The target is a fimbrial protein from Pseudomonas aeruginosa.

Target sequence: MEGYNLRATLEHNAFFTTCSTQKSTIDVNMGRPTAYDIKRGAVPDHGFSLDVVCEGLNPSIKPPVKVYFEGNSIQDGLLNLTGRGEAGVAQGVGISLTSSKGAALPFTQARALPLDWLASGAGTEMYRFVGSARYVATGGKITAGKADSILTYILEYN

Starting nanobody, numbered sequentially along the chain: QVKLEESGGGLVQAGGSLRLSCAASERISDDDLMAWFRQAPGAEREFVAVIFWSGGFTYYADSVKGRFTISRDNAKVTVYLQMNNLKREDTAVYFCAVIPLKYEDGKWKTYTYWGQGTQVTVSS

All structures and changes in binding described here are predictions of a computational model, and none has been observed experimentally.

Trial 1 introduces K107N/W108M into the nanobody's CDR3. Lys107 only grazes the target's Ser100 and Gly102, while Trp108 lies against its His46 and Gly47. The pair is strongly disfavored by the calculation, and the starting design remains the baseline. The variant has no reliable placement on the target. Glycine leaves the backbone exposed for a flat ring to cover, so losing the tryptophan is a plausible cause, although the two mutations cannot be separated.

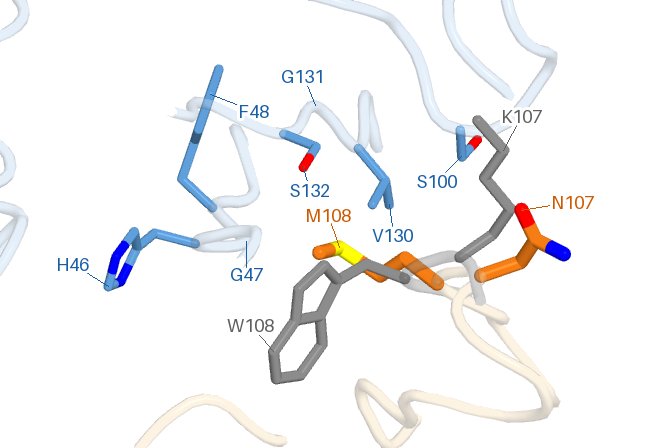
K107N/W108M near target His46, Gly47 and Ser100, with old side chains in gray, new ones in orange and target residues in blue. In every panel, a dashed line is a polar contact in that particular model; the text counts only contacts that most of the models share.

Trial 2 makes the single mutation I99L in CDR3, where Ile99 touches the target's Leu118. Predicted binding is essentially unchanged, and the baseline stays. Leu99 keeps that contact and forms a backbone hydrogen bond to target Arg128, while the binder's Val50 loses contact with target Met126. The two aliphatic isomers appear about equally suited to this spot.

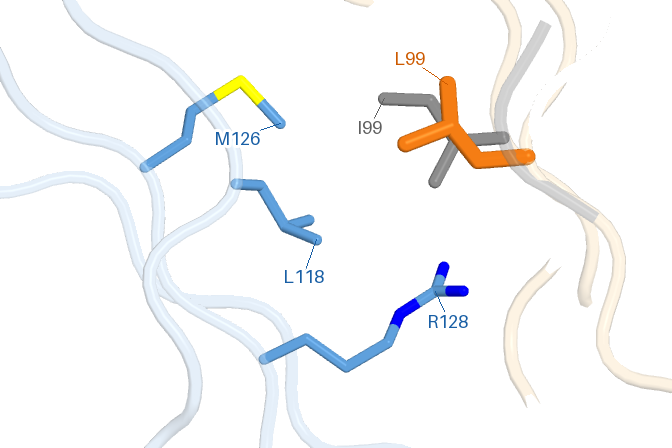
I99L with target Leu118, Met126 and Arg128.

Trial 3 combines L101M/W108H. Leu101, also in CDR3, rests on the target's Phe48, Ser49 and Val130, close to where Trp108 covers His46 and Gly47. The variant ranks far worse and is dropped. The model cannot settle on a bound arrangement. A more flexible chain at 101 and a smaller, more polar ring at 108 may each fit this surface less well.

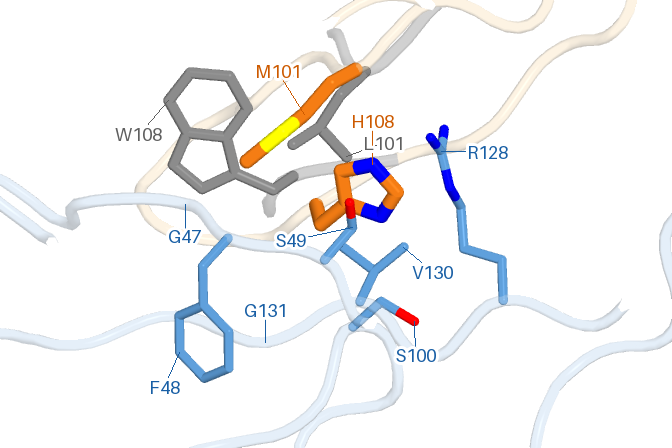
L101M/W108H, overlaid on the baseline's pose, near target Gly47, Phe48, Ser49 and Val130.

In trial 4 the mutation is T110G. This CDR3 threonine hydrogen-bonds to the target's Arg128 and lies against both Arg128 and Val130. Predicted binding is much weaker, so Thr110 stays. No dependable complex emerges, and here a single mutation is responsible. Glycine removes both the hydroxyl and the methyl group, and its flexibility may also loosen the end of the loop.

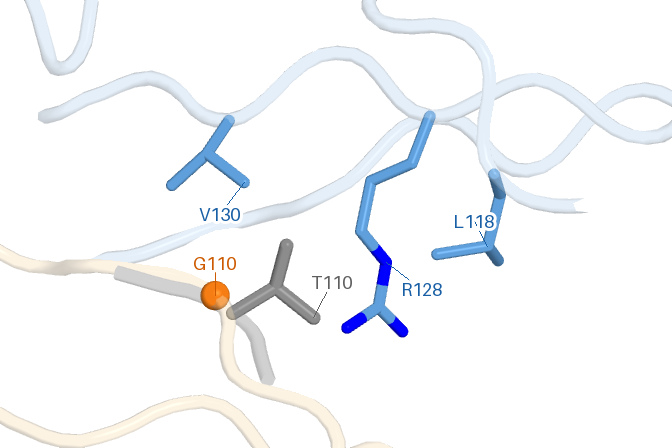
T110G with target Leu118, Arg128 and Val130.

Trial 5 tests F57H/I99Q. Phe57 in CDR2 contacts the target's Gln22, and Ile99 contacts its Leu118. The calculation disfavors this combination by a wide margin, leaving the baseline as it is. The binding geometry becomes uncertain. Both mutations replace nonpolar side chains with polar ones, which can be costly to bury, but either could account for the result.

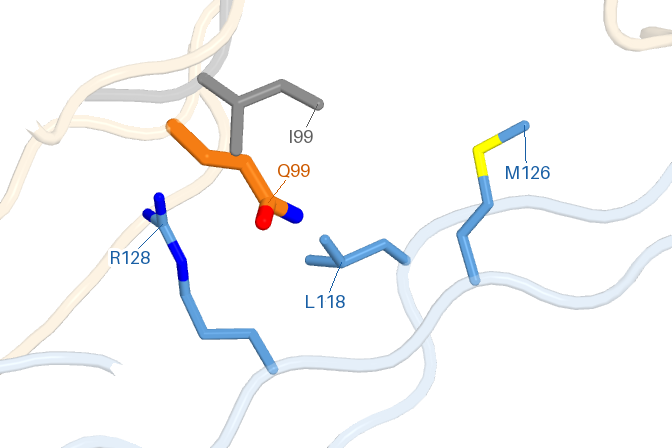
I99Q with target Leu118, Met126 and Arg128.

Trial 6 changes two CDR2 rings with F52L/F57Y. Phe52 lies against the target's Gln22 and Lys23, and Phe57 against Gln22. The variant ranks about level with the baseline and is not adopted. Leu52 retains only the Lys23 contact, while Tyr57 still meets Gln22. An aromatic ring at 52 therefore seems dispensable, and the added hydroxyl at 57 finds no evident partner.

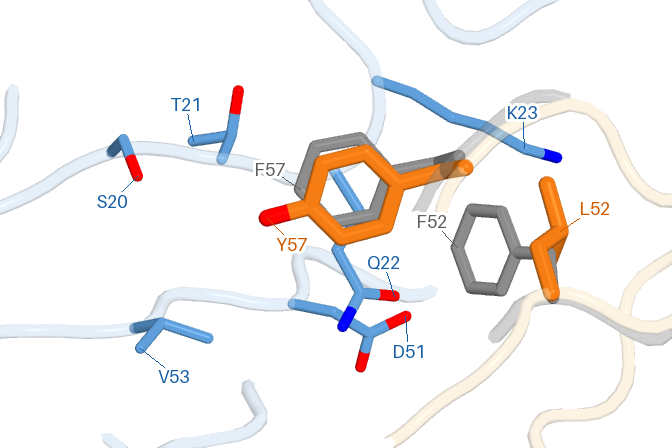
F52L/F57Y near target Gln22 and Lys23.

Trial 7 brings I99T/L101I to CDR3, replacing the isoleucine beside target Leu118 and the leuc­ine on target Phe48, Ser49 and Val130. The modelled interaction is about as strong as before, and the baseline holds. Thr99 gives up Leu118 but hydrogen-bonds to target Arg128, including through its own backbone. Ile101 keeps Phe48 and Val130 and exchanges Ser49 for Gly47. Position 99 can evidently accept a small polar residue, perhaps because a partner is within reach, and isoleucine preserves the size and nonpolar character of position 101.

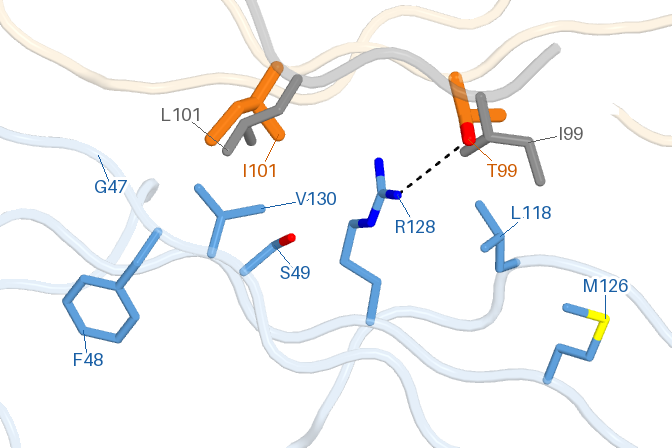
I99T/L101I with target Gly47, Phe48, Leu118, Arg128 and Val130.

Trial 8 pairs L33S/F52V. Leu33 in CDR1 makes only glancing contact with the target's Asp51, Met126 and Arg128, while Phe52 meets its Gln22 and Lys23. Predicted binding is far weaker, and neither mutation is kept. The model gives no trustworthy pose, and the modest contacts involved do not readily explain so large an effect. Leu33 may support the binder's own loops, or a β-branched residue may fit poorly at 52.

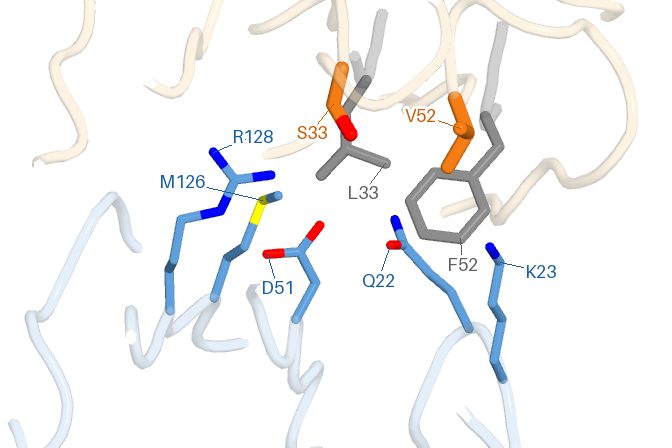
L33S/F52V near target Gln22, Lys23, Asp51, Met126 and Arg128.

Trial 9 introduces Y59M/L101K. Tyr59 in CDR2 lies against the target's Val53 and Glu55 and hydrogen-bonds to the latter; Leu101 covers the patch around target Phe48 and Val130. The variant ranks worse, so the baseline is retained. Its position on the target is poorly defined. Methionine cannot replace the hydrogen bond to Glu55, and lysine brings a charge to a largely nonpolar patch, so both are plausible liabilities.

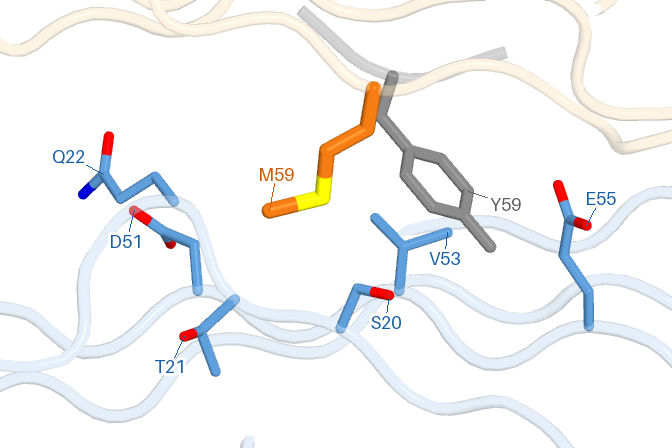
Y59M near target Ser20, Val53 and Glu55.

Trial 10 makes F52S/K107R, replacing the ring against target Gln22 and Lys23 and the lysine that skims target Ser100 and Gly102. The modelled interaction gets stronger, and this variant becomes the baseline. Ser52 only brushes Gln22. Arg107 hydrogen-bonds to the backbone of target Ser100 and lies along the target's Ser100, Lys101 and Gly102, while the binder's Trp108 gains a backbone hydrogen bond to target Ser132. Arginine's broad guanidinium group suits an exposed backbone and could explain the gain, but a benefit from shrinking residue 52 cannot be excluded.

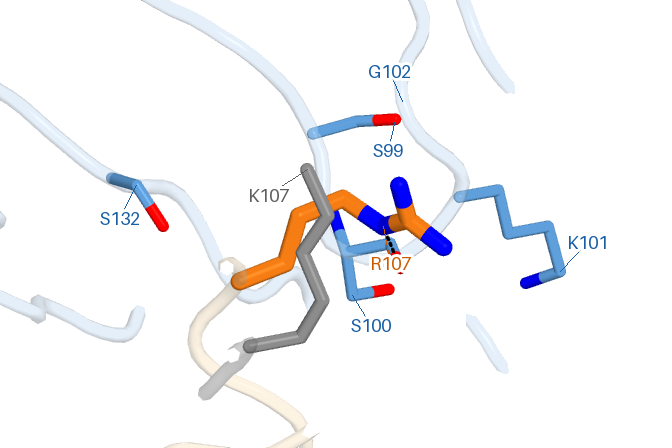
K107R with target Ser100, Lys101, Gly102 and Ser132.

Trial 11 replaces two tyrosines with Y59R/Y103K. Tyr59 touches target Val53 and hydrogen-bonds to Glu55, and Tyr103 in CDR3 now both touches and hydrogen-bonds to target Asp45. The pair is favored by the calculation and joins F52S/K107R in the baseline. Arg59 forms a salt bridge with Glu55, hydrogen-bonds to target Ser20 and keeps the Val53 contact. Lys103 forms a salt bridge with Asp45. Each mutation places a positive charge beside a target carboxylate, a likely source of the gain, though their separate contributions are unknown.

The surrounding contacts shift too. The binder's Phe57, Ala61 and Asp62 reach target Thr21, Gly121 and the Gly56 backbone, respectively. Its Leu101 leaves target Ser49, Arg107 leaves target Lys101, and Trp108 loses a hydrogen bond to the Asp45 backbone.

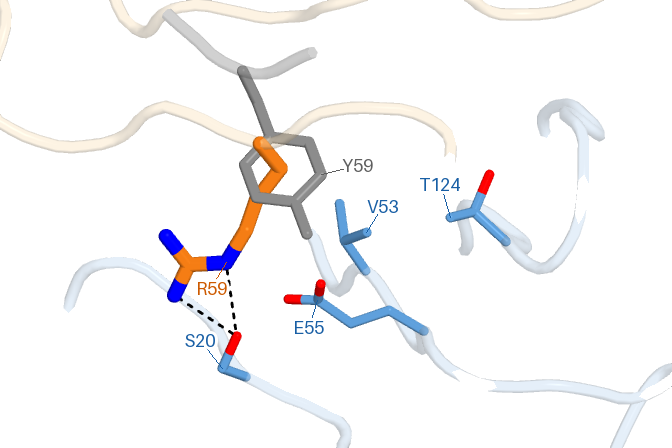
Y59R with target Ser20, Val53 and Glu55.

Trial 12 tests S52G/L101D. Ser52 makes slight contact with target Gln22, and Leu101 now sits on target Gly47, Phe48 and Val130. The variant ranks much worse and is discarded. No convincing bound structure is obtained. Burying a carboxylate against nonpolar residues is the likelier problem, although glycine could also make CDR2 too flexible.

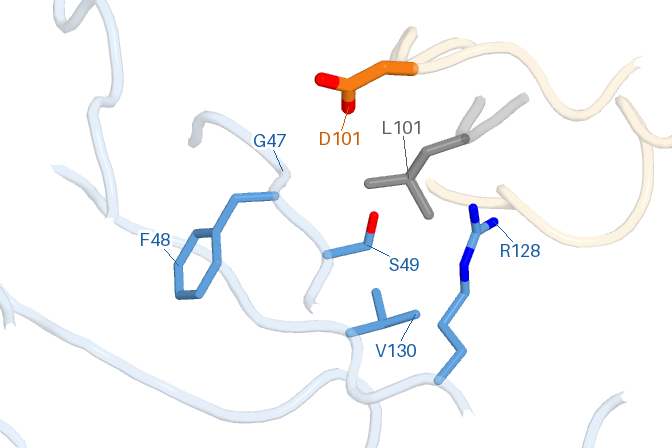
S52G/L101D is represented by L101D, overlaid on the baseline's pose, near target Gly47, Phe48 and Val130.

Trial 13 combines I99L/L101F. Ile99 at this stage makes a backbone hydrogen bond to target Arg128, and Leu101 contacts target Gly47, Phe48 and Val130. The modelled interaction gets weaker, and the baseline stands. Leu99 keeps the backbone bond, and Phe101 adds target Ser49 to the leucine's contacts. Elsewhere the binder's Tyr60 gains a backbone hydrogen bond to target Thr124 and Lys103 settles against Asp45, but Thr110 loses its hydrogen bond to Arg128 and Asp62 its bond to the Gly56 backbone. Because I99L alone was neutral on an earlier baseline, suspicion falls on the phenylalanine, whose bulk may displace its neighbors.

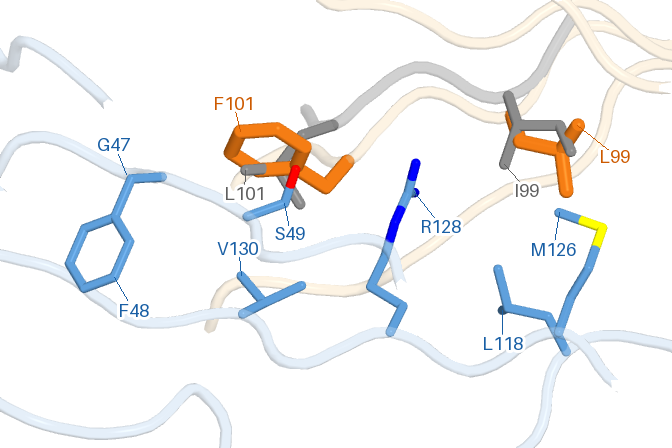
I99L/L101F with target Gly47, Phe48, Ser49, Arg128 and Val130.

Trial 14 makes G55V in CDR2, where the glycine has no persistent contact with the target. This mutation is disfavored by the calculation and is not carried forward. Val55 reaches target Lys23, while the binder's Asp62 loses its hydrogen bond to the backbone of target Gly56. Valine restricts the backbone far more than glycine does, and in this setting a small change in loop shape may outweigh the added contact.

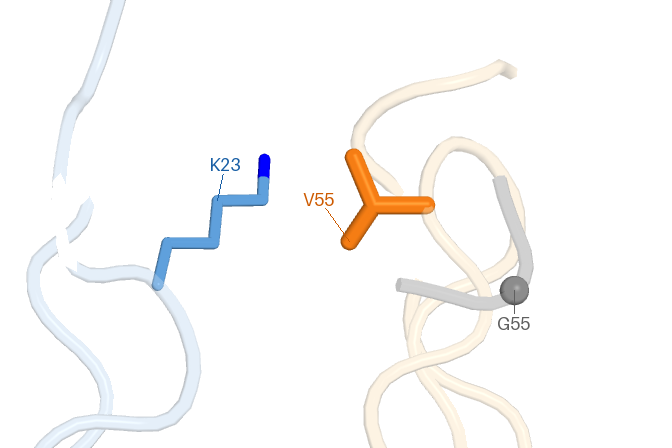
G55V beside target Lys23, with the old binder overlaid on the new pose.

Trial 15 introduces R59Q/W108I. Arg59 engages target Ser20, Val53 and Glu55, while Trp108 covers target His46 and Gly47 and hydrogen-bonds to Asp45. Predicted binding is much weaker, and the baseline is kept. The model finds no well-defined complex. Glutamine cannot form the salt bridge, and isoleucine has neither the flat face nor the hydrogen-bond donor of the indole ring, so either loss could matter.

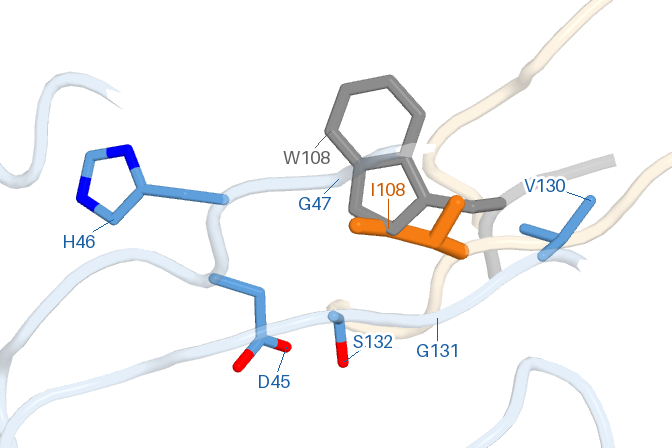
W108I near target Asp45, His46 and Gly47.

Trial 16 makes P100A in CDR3, at a proline that only lightly touches target Arg128. The variant ranks better and becomes the baseline. Ala100 forms a backbone hydrogen bond to Arg128. Proline has no amide hydrogen and constrains the chain, so alanine probably helps by supplying that donor or by letting the backbone turn toward its partner.

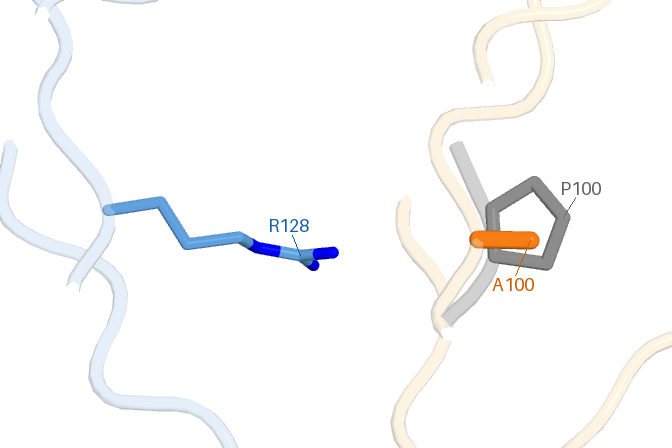
P100A with target Arg128.

Trial 17 tests G55V/F57K. Gly55 still has no steady target contact, and Phe57 lies against target Thr21, Gln22 and Val53. The calculation shows no clear preference, so the baseline is unchanged. Val55 again reaches target Lys23. Lys57 stays against Gln22 and hydrogen-bonds to target Ser20, to the Thr21 backbone and, through its own backbone, to Gln22. The binder's Leu33 and Ile99 gain contacts with target Gln22 and Leu118, respectively, and Arg59 bonds to the Val53 backbone. These additions may offset the cost of valine seen earlier, but the baseline has since changed, so that reading is tentative.

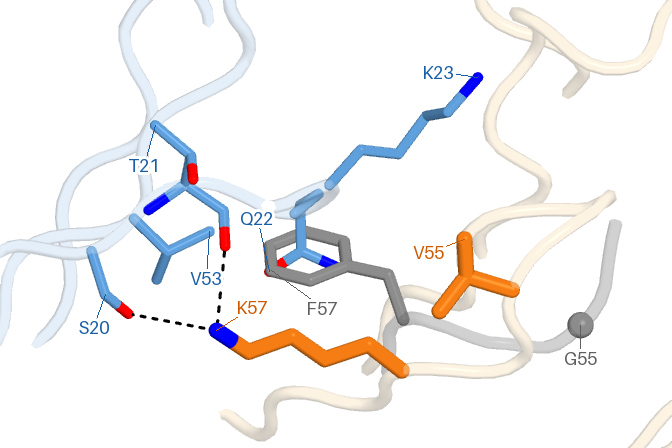
G55V/F57K with target Ser20, Thr21, Gln22, Lys23 and Val53.

The best design is that of trial 16. It carries F52S/Y59R/P100A/Y103K/K107R and ranks far better than the starting nanobody, with a confidently predicted interface.

Final sequence: QVKLEESGGGLVQAGGSLRLSCAASERISDDDLMAWFRQAPGAEREFVAVISWSGGFTRYADSVKGRFTISRDNAKVTVYLQMNNLKREDTAVYFCAVIALKKEDGRWKTYTYWGQGTQVTVSS

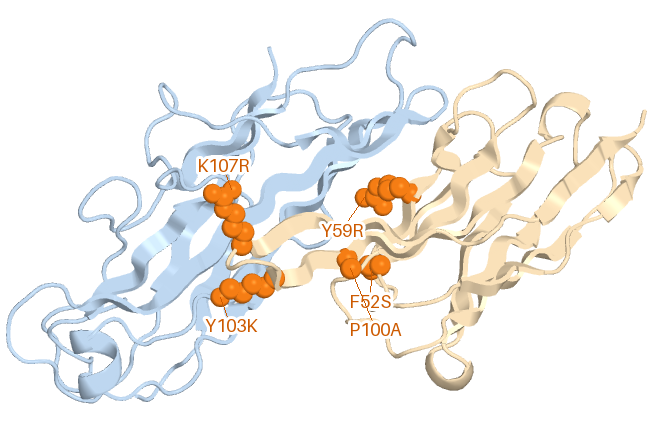
The final complex, with the target in pale blue, the binder in pale orange and side chains that differ from the start as orange spheres.

Against this target, the predictions favor a nonpolar and aromatic center flanked by complementary charges. In CDR3, binder position 101 suits a medium-sized aliphatic residue, leucine or isoleucine, on target Gly47, Phe48 and Val130. Trp108 covers target His46 and Gly47, and every variant replacing it ranks far worse, although each carries a second mutation. Single mutations support threonine over glycine at 110 and alanine over proline at 100, both beside target Arg128.

At the edges, the predictions favor Arg59 facing target Glu55 and Lys103 facing target Asp45, introduced together. Arg107 with Ser52 is likewise favored as a pair, though the arginine's contacts with the target's Ser100 loop are not prominent in the final model. Several binder residues contribute modelled contacts without having been varied: Asp31 and Lys65 form salt bridges with target Lys23 and Glu55, and Phe37, Phe47, Val50, Ala61 and Asp62 meet the target stretch from Ala119 to Met126.

Positions 52, 57 and 99 each accept several side chains, depending on the accompanying mutation. The calculations argue against removing the side chain at 110 or introducing valine alone at 55 and, less directly, against a charge or a bulky ring at 101, a smaller residue at 108, and the loss of Leu33. Added contacts do not by themselves strengthen predicted binding; the favored variants add hydrogen bonds or salt bridges while leaving Leu101, Trp108 and Thr110 in place.